Q: The target is endoribonuclease YbeY from Acidimicrobiales: MDNHELPTVETFDERSEDTTVVELDNLATLMAGVLNREGIASTGEASLTLVDPARIAELKAEHLDGDGSPTDVLSFPIDGIEGDSDETGVILVGDIVVCPSVAENQAGEHAGSTQDELALLVIHGSLHLTGWDHAEPEEQAKMWSREKELMIELHGQPARDPWGFDGNGSGSAPATDDGERS

The starting design is a 64-residue minibinder: MTEEEAREILEIISRMSRRESRRYLKERGLSRYQHILLLFFAARFRTAEAMRRVYARLARILQQ

All structures and outcomes here are predictions, with no experiment behind them.

Does the F40L/F45Y mutant retain, exceed or fall short of the starting design's binding?

A: It exceeds it in the prediction and becomes the best design so far. Binder Leu40 keeps phenylalanine's contacts with target His63 and Phe76 but leaves Pro77. Binder Tyr45 adds a hydroxyl and hydrogen-bonds to target Glu62, where Phe45 had no lasting contact. The whole binder also shifts, so neither replacement can take sole credit.

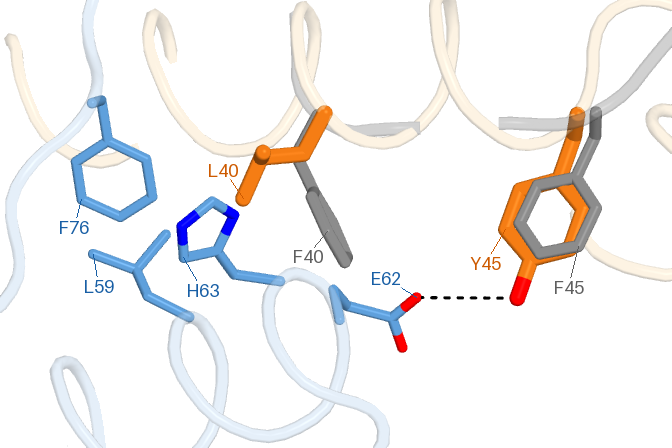
F40L/F45Y near target Leu59, Glu62, His63 and Phe76, with the old binder overlaid on the new pose, old side chains gray, new ones orange and target residues blue. Each close-up shows one of several predicted models, with close polar atoms joined by dashes; only those that persist from model to model count as bonds in the text.

Q: Is binding better after L40V, or not?

A: Better, as modelled, and it is kept. Binder Val40, in helix 3, still meets target His63 and Phe76 and adds Glu62. The shorter side chain may let the helix settle more snugly.

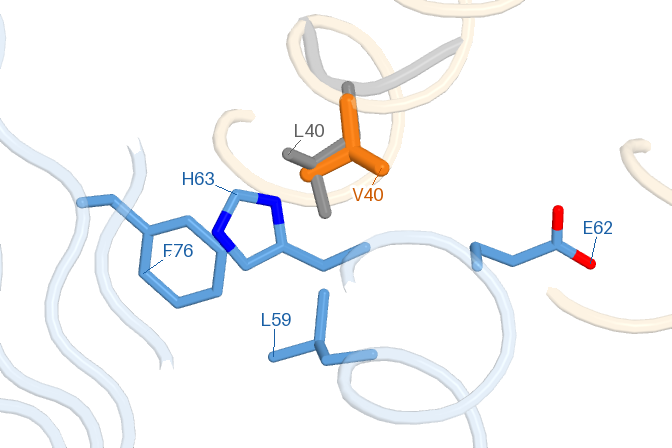
L40V beside target Leu59, Glu62, His63 and Phe76.

Q: Does R19H/M51R give the target a stronger partner?

A: Yes, a stronger predicted partner, and both replacements carry forward. Binder His19 keeps contact with target Leu92 but gives up arginine's other interactions, including salt bridges to Asp79 and Asp86. Binder position 51 has no steady contact before or after. These contacts don't explain the gain.

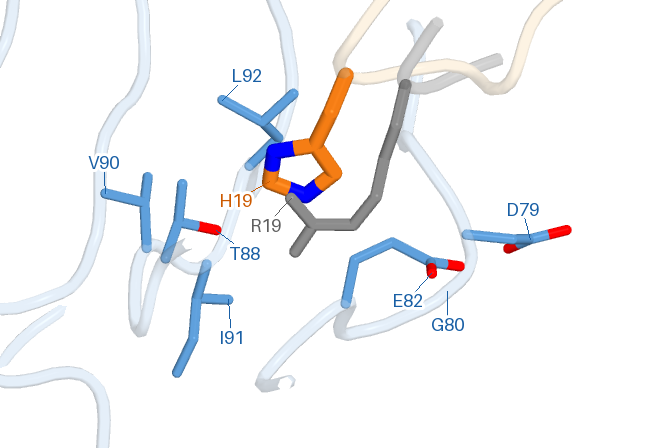
R19H near target Asp79, Val90 and Leu92.

Q: Is F41L/R44P positive, negative or null for affinity?

A: Strongly negative, by prediction, so it is dropped. Binder Leu41 still touches target Glu62, but Pro44 loses arginine's salt bridge to target Asp65 and its hydrogen bond to the Glu62 backbone. Proline may also distort helix 3.

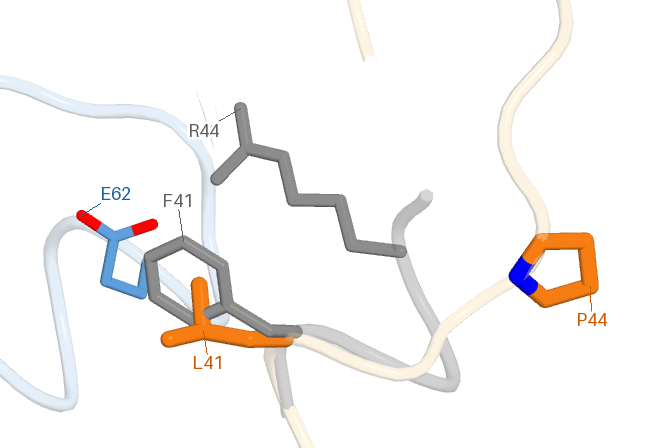
F41L/R44P near target Glu62, with the old binder overlaid on the new pose.

Q: Does R22L/Y33F lose or gain affinity?

A: Neither is predicted, and the best design so far stands. Binder Leu22 stays against target Leu92 but cannot replace arginine's salt bridge to Asp95. Binder Phe33 keeps tyrosine's contacts with target Glu14, Arg55 and Leu59. Both the bridge and the hydroxyl seem dispensable in this pairing.

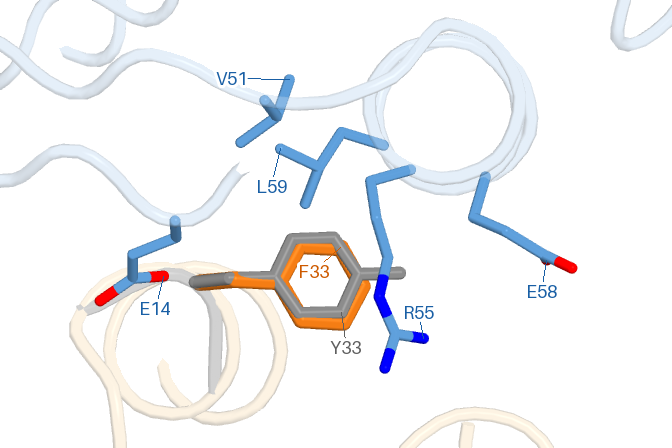
Y33F beside target Glu14, Arg55 and Leu59.

Q: Does Y45F/R57D retain, exceed or fall short of the best design so far?

A: Its computed binding falls short, so it is set aside. Binder Arg57 formed a salt bridge with target Glu62, whereas Asp57 puts a negative charge beside it, probably repelling it. Binder position 45 also loses a marginal contact with that glutamate.

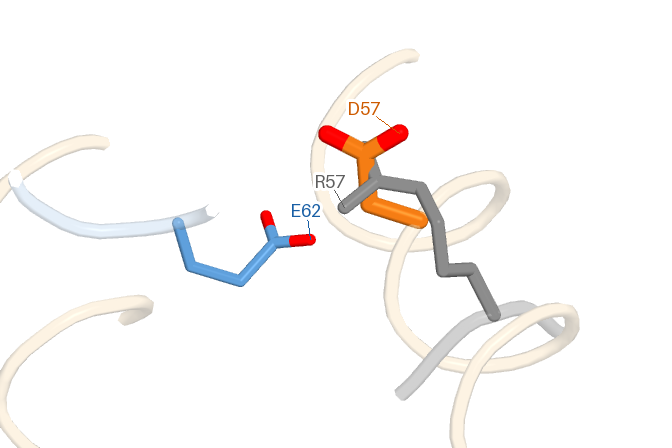
R57D beside target Glu62.

Q: Is binding better after V40I?

A: No, it is predicted to be about unchanged, and valine stays. Binder Ile40 meets the same target residues, Glu62, His63 and Phe76, so the extra carbon seems to fit without adding much.

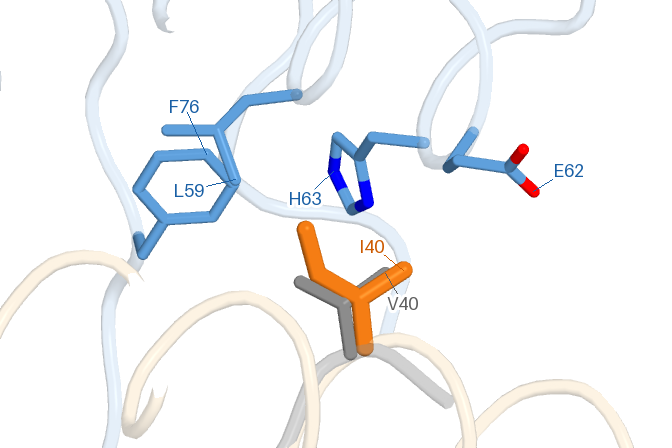
V40I beside target Leu59, Glu62, His63 and Phe76.

Q: Does R44I/Q64I make a stronger partner?

A: No, a far weaker one in the model, and it is discarded. Binder Ile44 only grazes target Glu62, losing arginine's hydrogen bond there and its salt bridge to Asp65. At the binder's end, position 64 loses its backbone hydrogen bond to target Arg55. Either replacement could contribute.

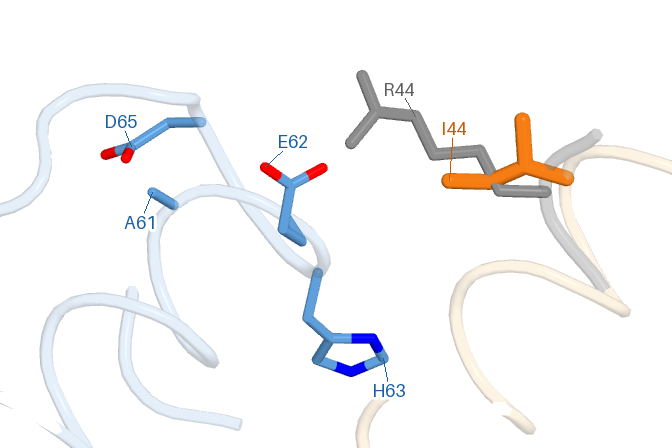
R44I near target Ala61, Glu62, His63 and Asp65.

Q: How does I36V/F41M rate for affinity?

A: Strongly negative, according to the prediction, so neither is kept. Binder Val36 still meets target Leu59, Phe76 and Asp95, and binder Met41 still meets target Glu62, though perhaps less closely. Elsewhere, binder Arg32 loses its salt bridge to target Glu10, and binder Ile61 leaves target Glu58 and Glu62. The cause remains unclear.

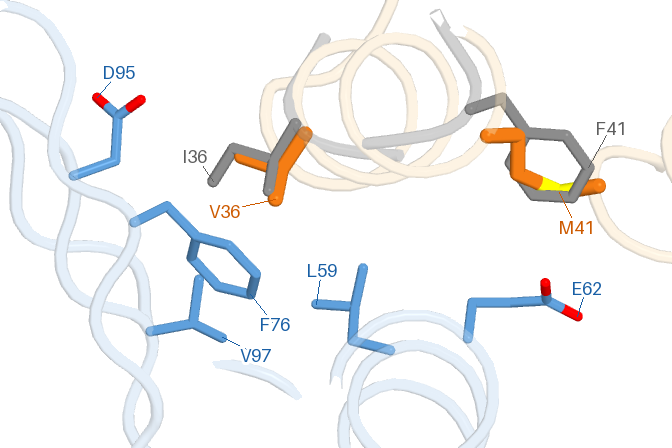
I36V/F41M near target Leu59, Glu62, Phe76 and Asp95.

Q: Does T47N lose or gain affinity?

A: It loses a great deal of predicted affinity, so threonine stays. Neither residue at this binder loop position holds on to the target, and the contacts explain little. Threonine may support the loop's shape between helices 3 and 4.

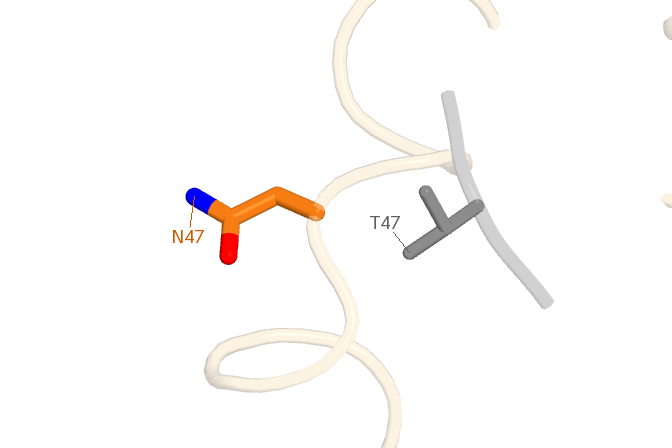
T47N, with the old binder overlaid on the new pose and no target residue near enough to draw.

Q: Does R7K/H35Q match, exceed or fall short of the best design so far?

A: It exceeds it in modelled binding, and both replacements carry forward. Neither position steadily touches the target before or after, so the effect is presumably indirect. In helix 2, binder His19 gains contact with target Asp79 and a hydrogen bond to Asp86, while binder Arg22 now reaches target Ile78.

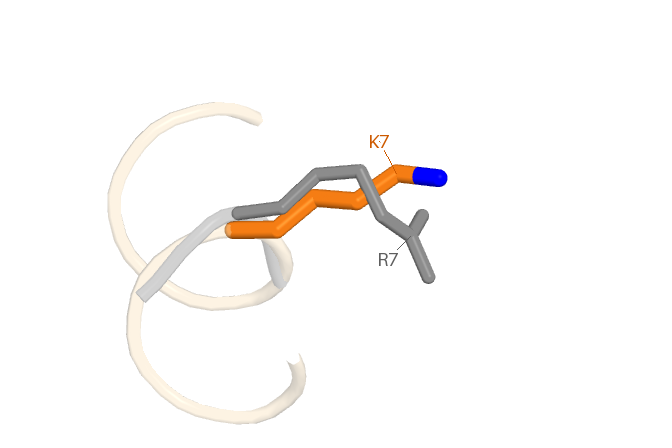
R7K, with no target residue near enough to draw.

Q: Is binding better after R22Y/R44A, or not?

A: It is predicted to be much worse, and the mutant is dropped. Binder Tyr22 stays against target Ile78 and Leu92 and trades the Asp95 salt bridge for a hydrogen bond. Binder Ala44 loses all of arginine's links to target Ala61, Glu62 and Asp65, which looks like the larger cost.

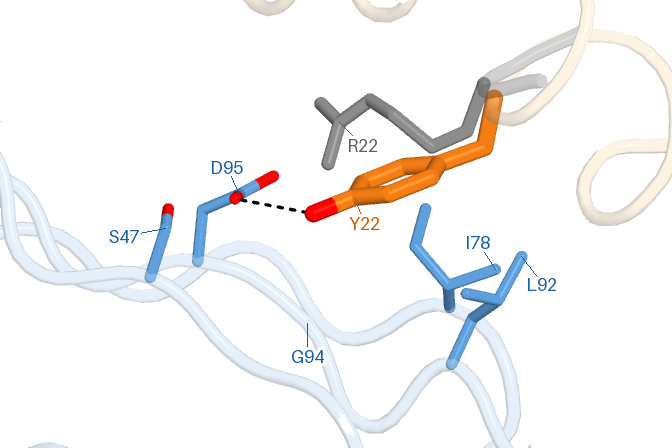
R22Y near target Ile78, Leu92 and Asp95.

Q: Does I61L/Q64R give the target a stronger partner?

A: No, a roughly equivalent one by prediction, so it is not adopted. Binder Leu61 rests on target Glu58 as isoleucine did. Binder Arg64 keeps the hydrogen bond to target Arg55, which uses the binder's backbone and so need not depend on glutamine.

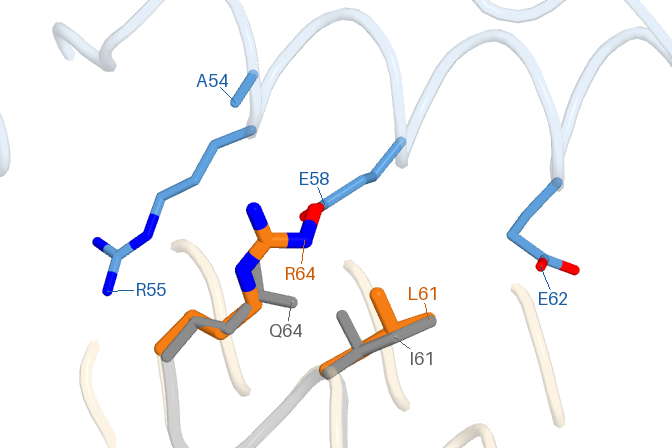
I61L/Q64R near target Arg55, Glu58 and Glu62.

Q: Is V40I/R44A positive, negative or null for affinity?

A: Negative, as computed, and it is left behind. Binder Ile40 touches target Glu62 and Phe76 but loses His63, and binder Ala44 again makes no lasting contact. Since V40I alone was neutral in an earlier background, the missing arginine is the likelier cause.

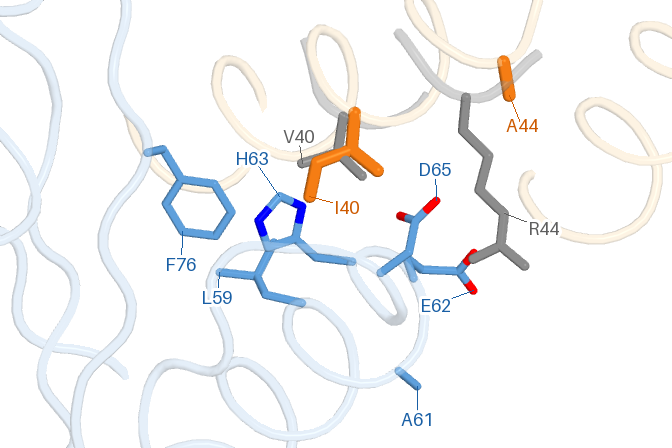
V40I/R44A near target Glu62, His63, Asp65 and Phe76.

Q: Does Y33F/R44E lose or gain affinity?

A: It is expected to lose affinity and is not kept. Binder Phe33 again preserves tyrosine's contacts. Binder Glu44 gives up arginine's hydrogen bonds and salt bridge and brings a negative charge close to target Glu62, a probable mismatch with this acidic patch.

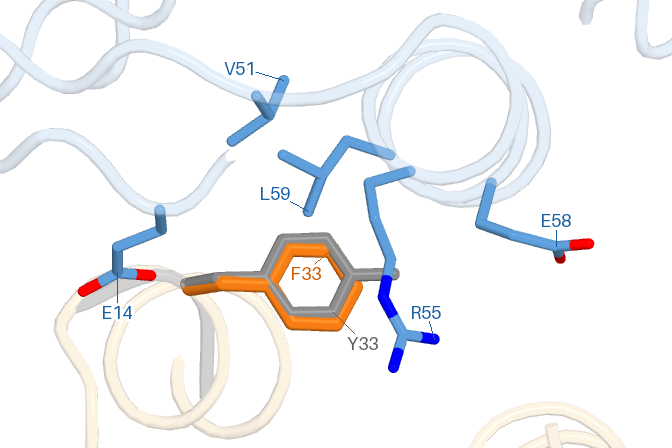
Y33F near target Glu14, Val51, Arg55 and Leu59.

Q: Does R18I/Y33E retain, exceed or fall short of the best design so far?

A: It falls far short in predicted binding and is rejected. Binder Ile18 touches target Ile78 but cannot make arginine's hydrogen bonds to the Pro77 and Ile78 backbone. Binder Glu33 gains a salt bridge to target Arg55, yet loses Leu59 and sits near the like-charged Glu14. The two effects cannot be separated.

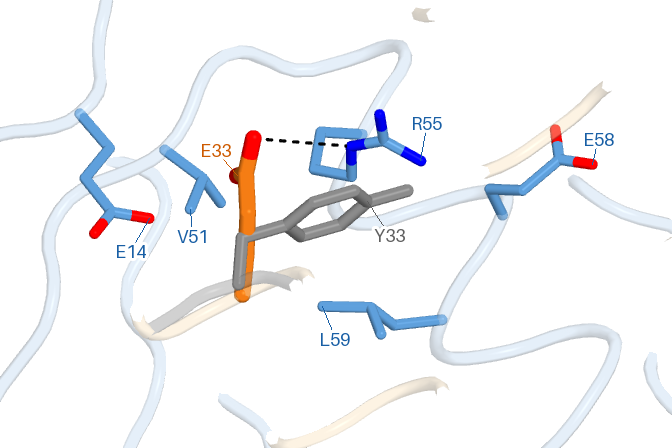
Y33E near target Glu14, Val51, Arg55 and Leu59.

Q: Which design is best overall?

A: The one carrying R7K/R19H/H35Q/F40V/F45Y/M51R. Its interface is confidently modelled, and it is predicted to bind far better than the start: MTEEEAKEILEIISRMSRHESRRYLKERGLSRYQQILLLVFAARYRTAEARRRVYARLARILQQ

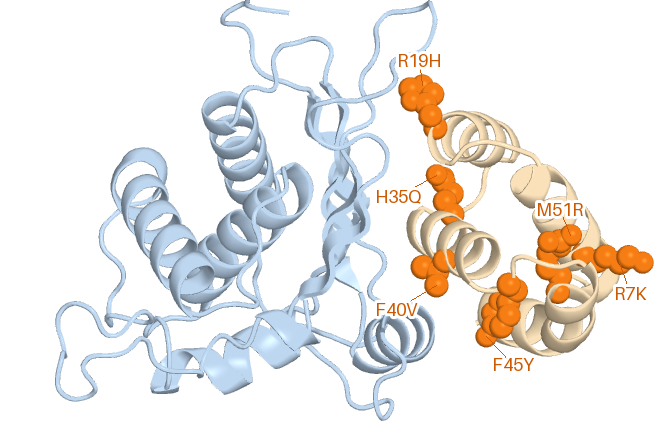
The final complex, with the target pale blue, the binder pale orange and side chains that differ from the start as orange spheres.

Q: What does this target want from a binder?

A: The predictions favor a hydrophobic face on helix 3, bordered by positive charges. Binder Ile36 and Val40 cover the target's Leu59, His63 and Phe76 patch; at 40, valine beats leucine and isoleucine does about as well as valine. At binder position 33, either tyrosine or phenylalanine appears to suit target Arg55 and Leu59.

Around that face, binder Arg44 pairs with target Asp65 and bonds to nearby backbone, binder Arg57 and Tyr45 engage target Glu62, and binder Arg32, never varied, bridges target Glu10 and Asp95. Binder Arg18 and His19 supply hydrogen bonds along the target's stretch from Pro77 to Asp86.

The predictions argue against acidic side chains at binder positions 33, 44 and 57, and against losing Arg44, although that evidence comes from paired replacements. They also favor keeping Ile36 and Phe41 together, and retaining Thr47, which matters despite having no steady contact with the target.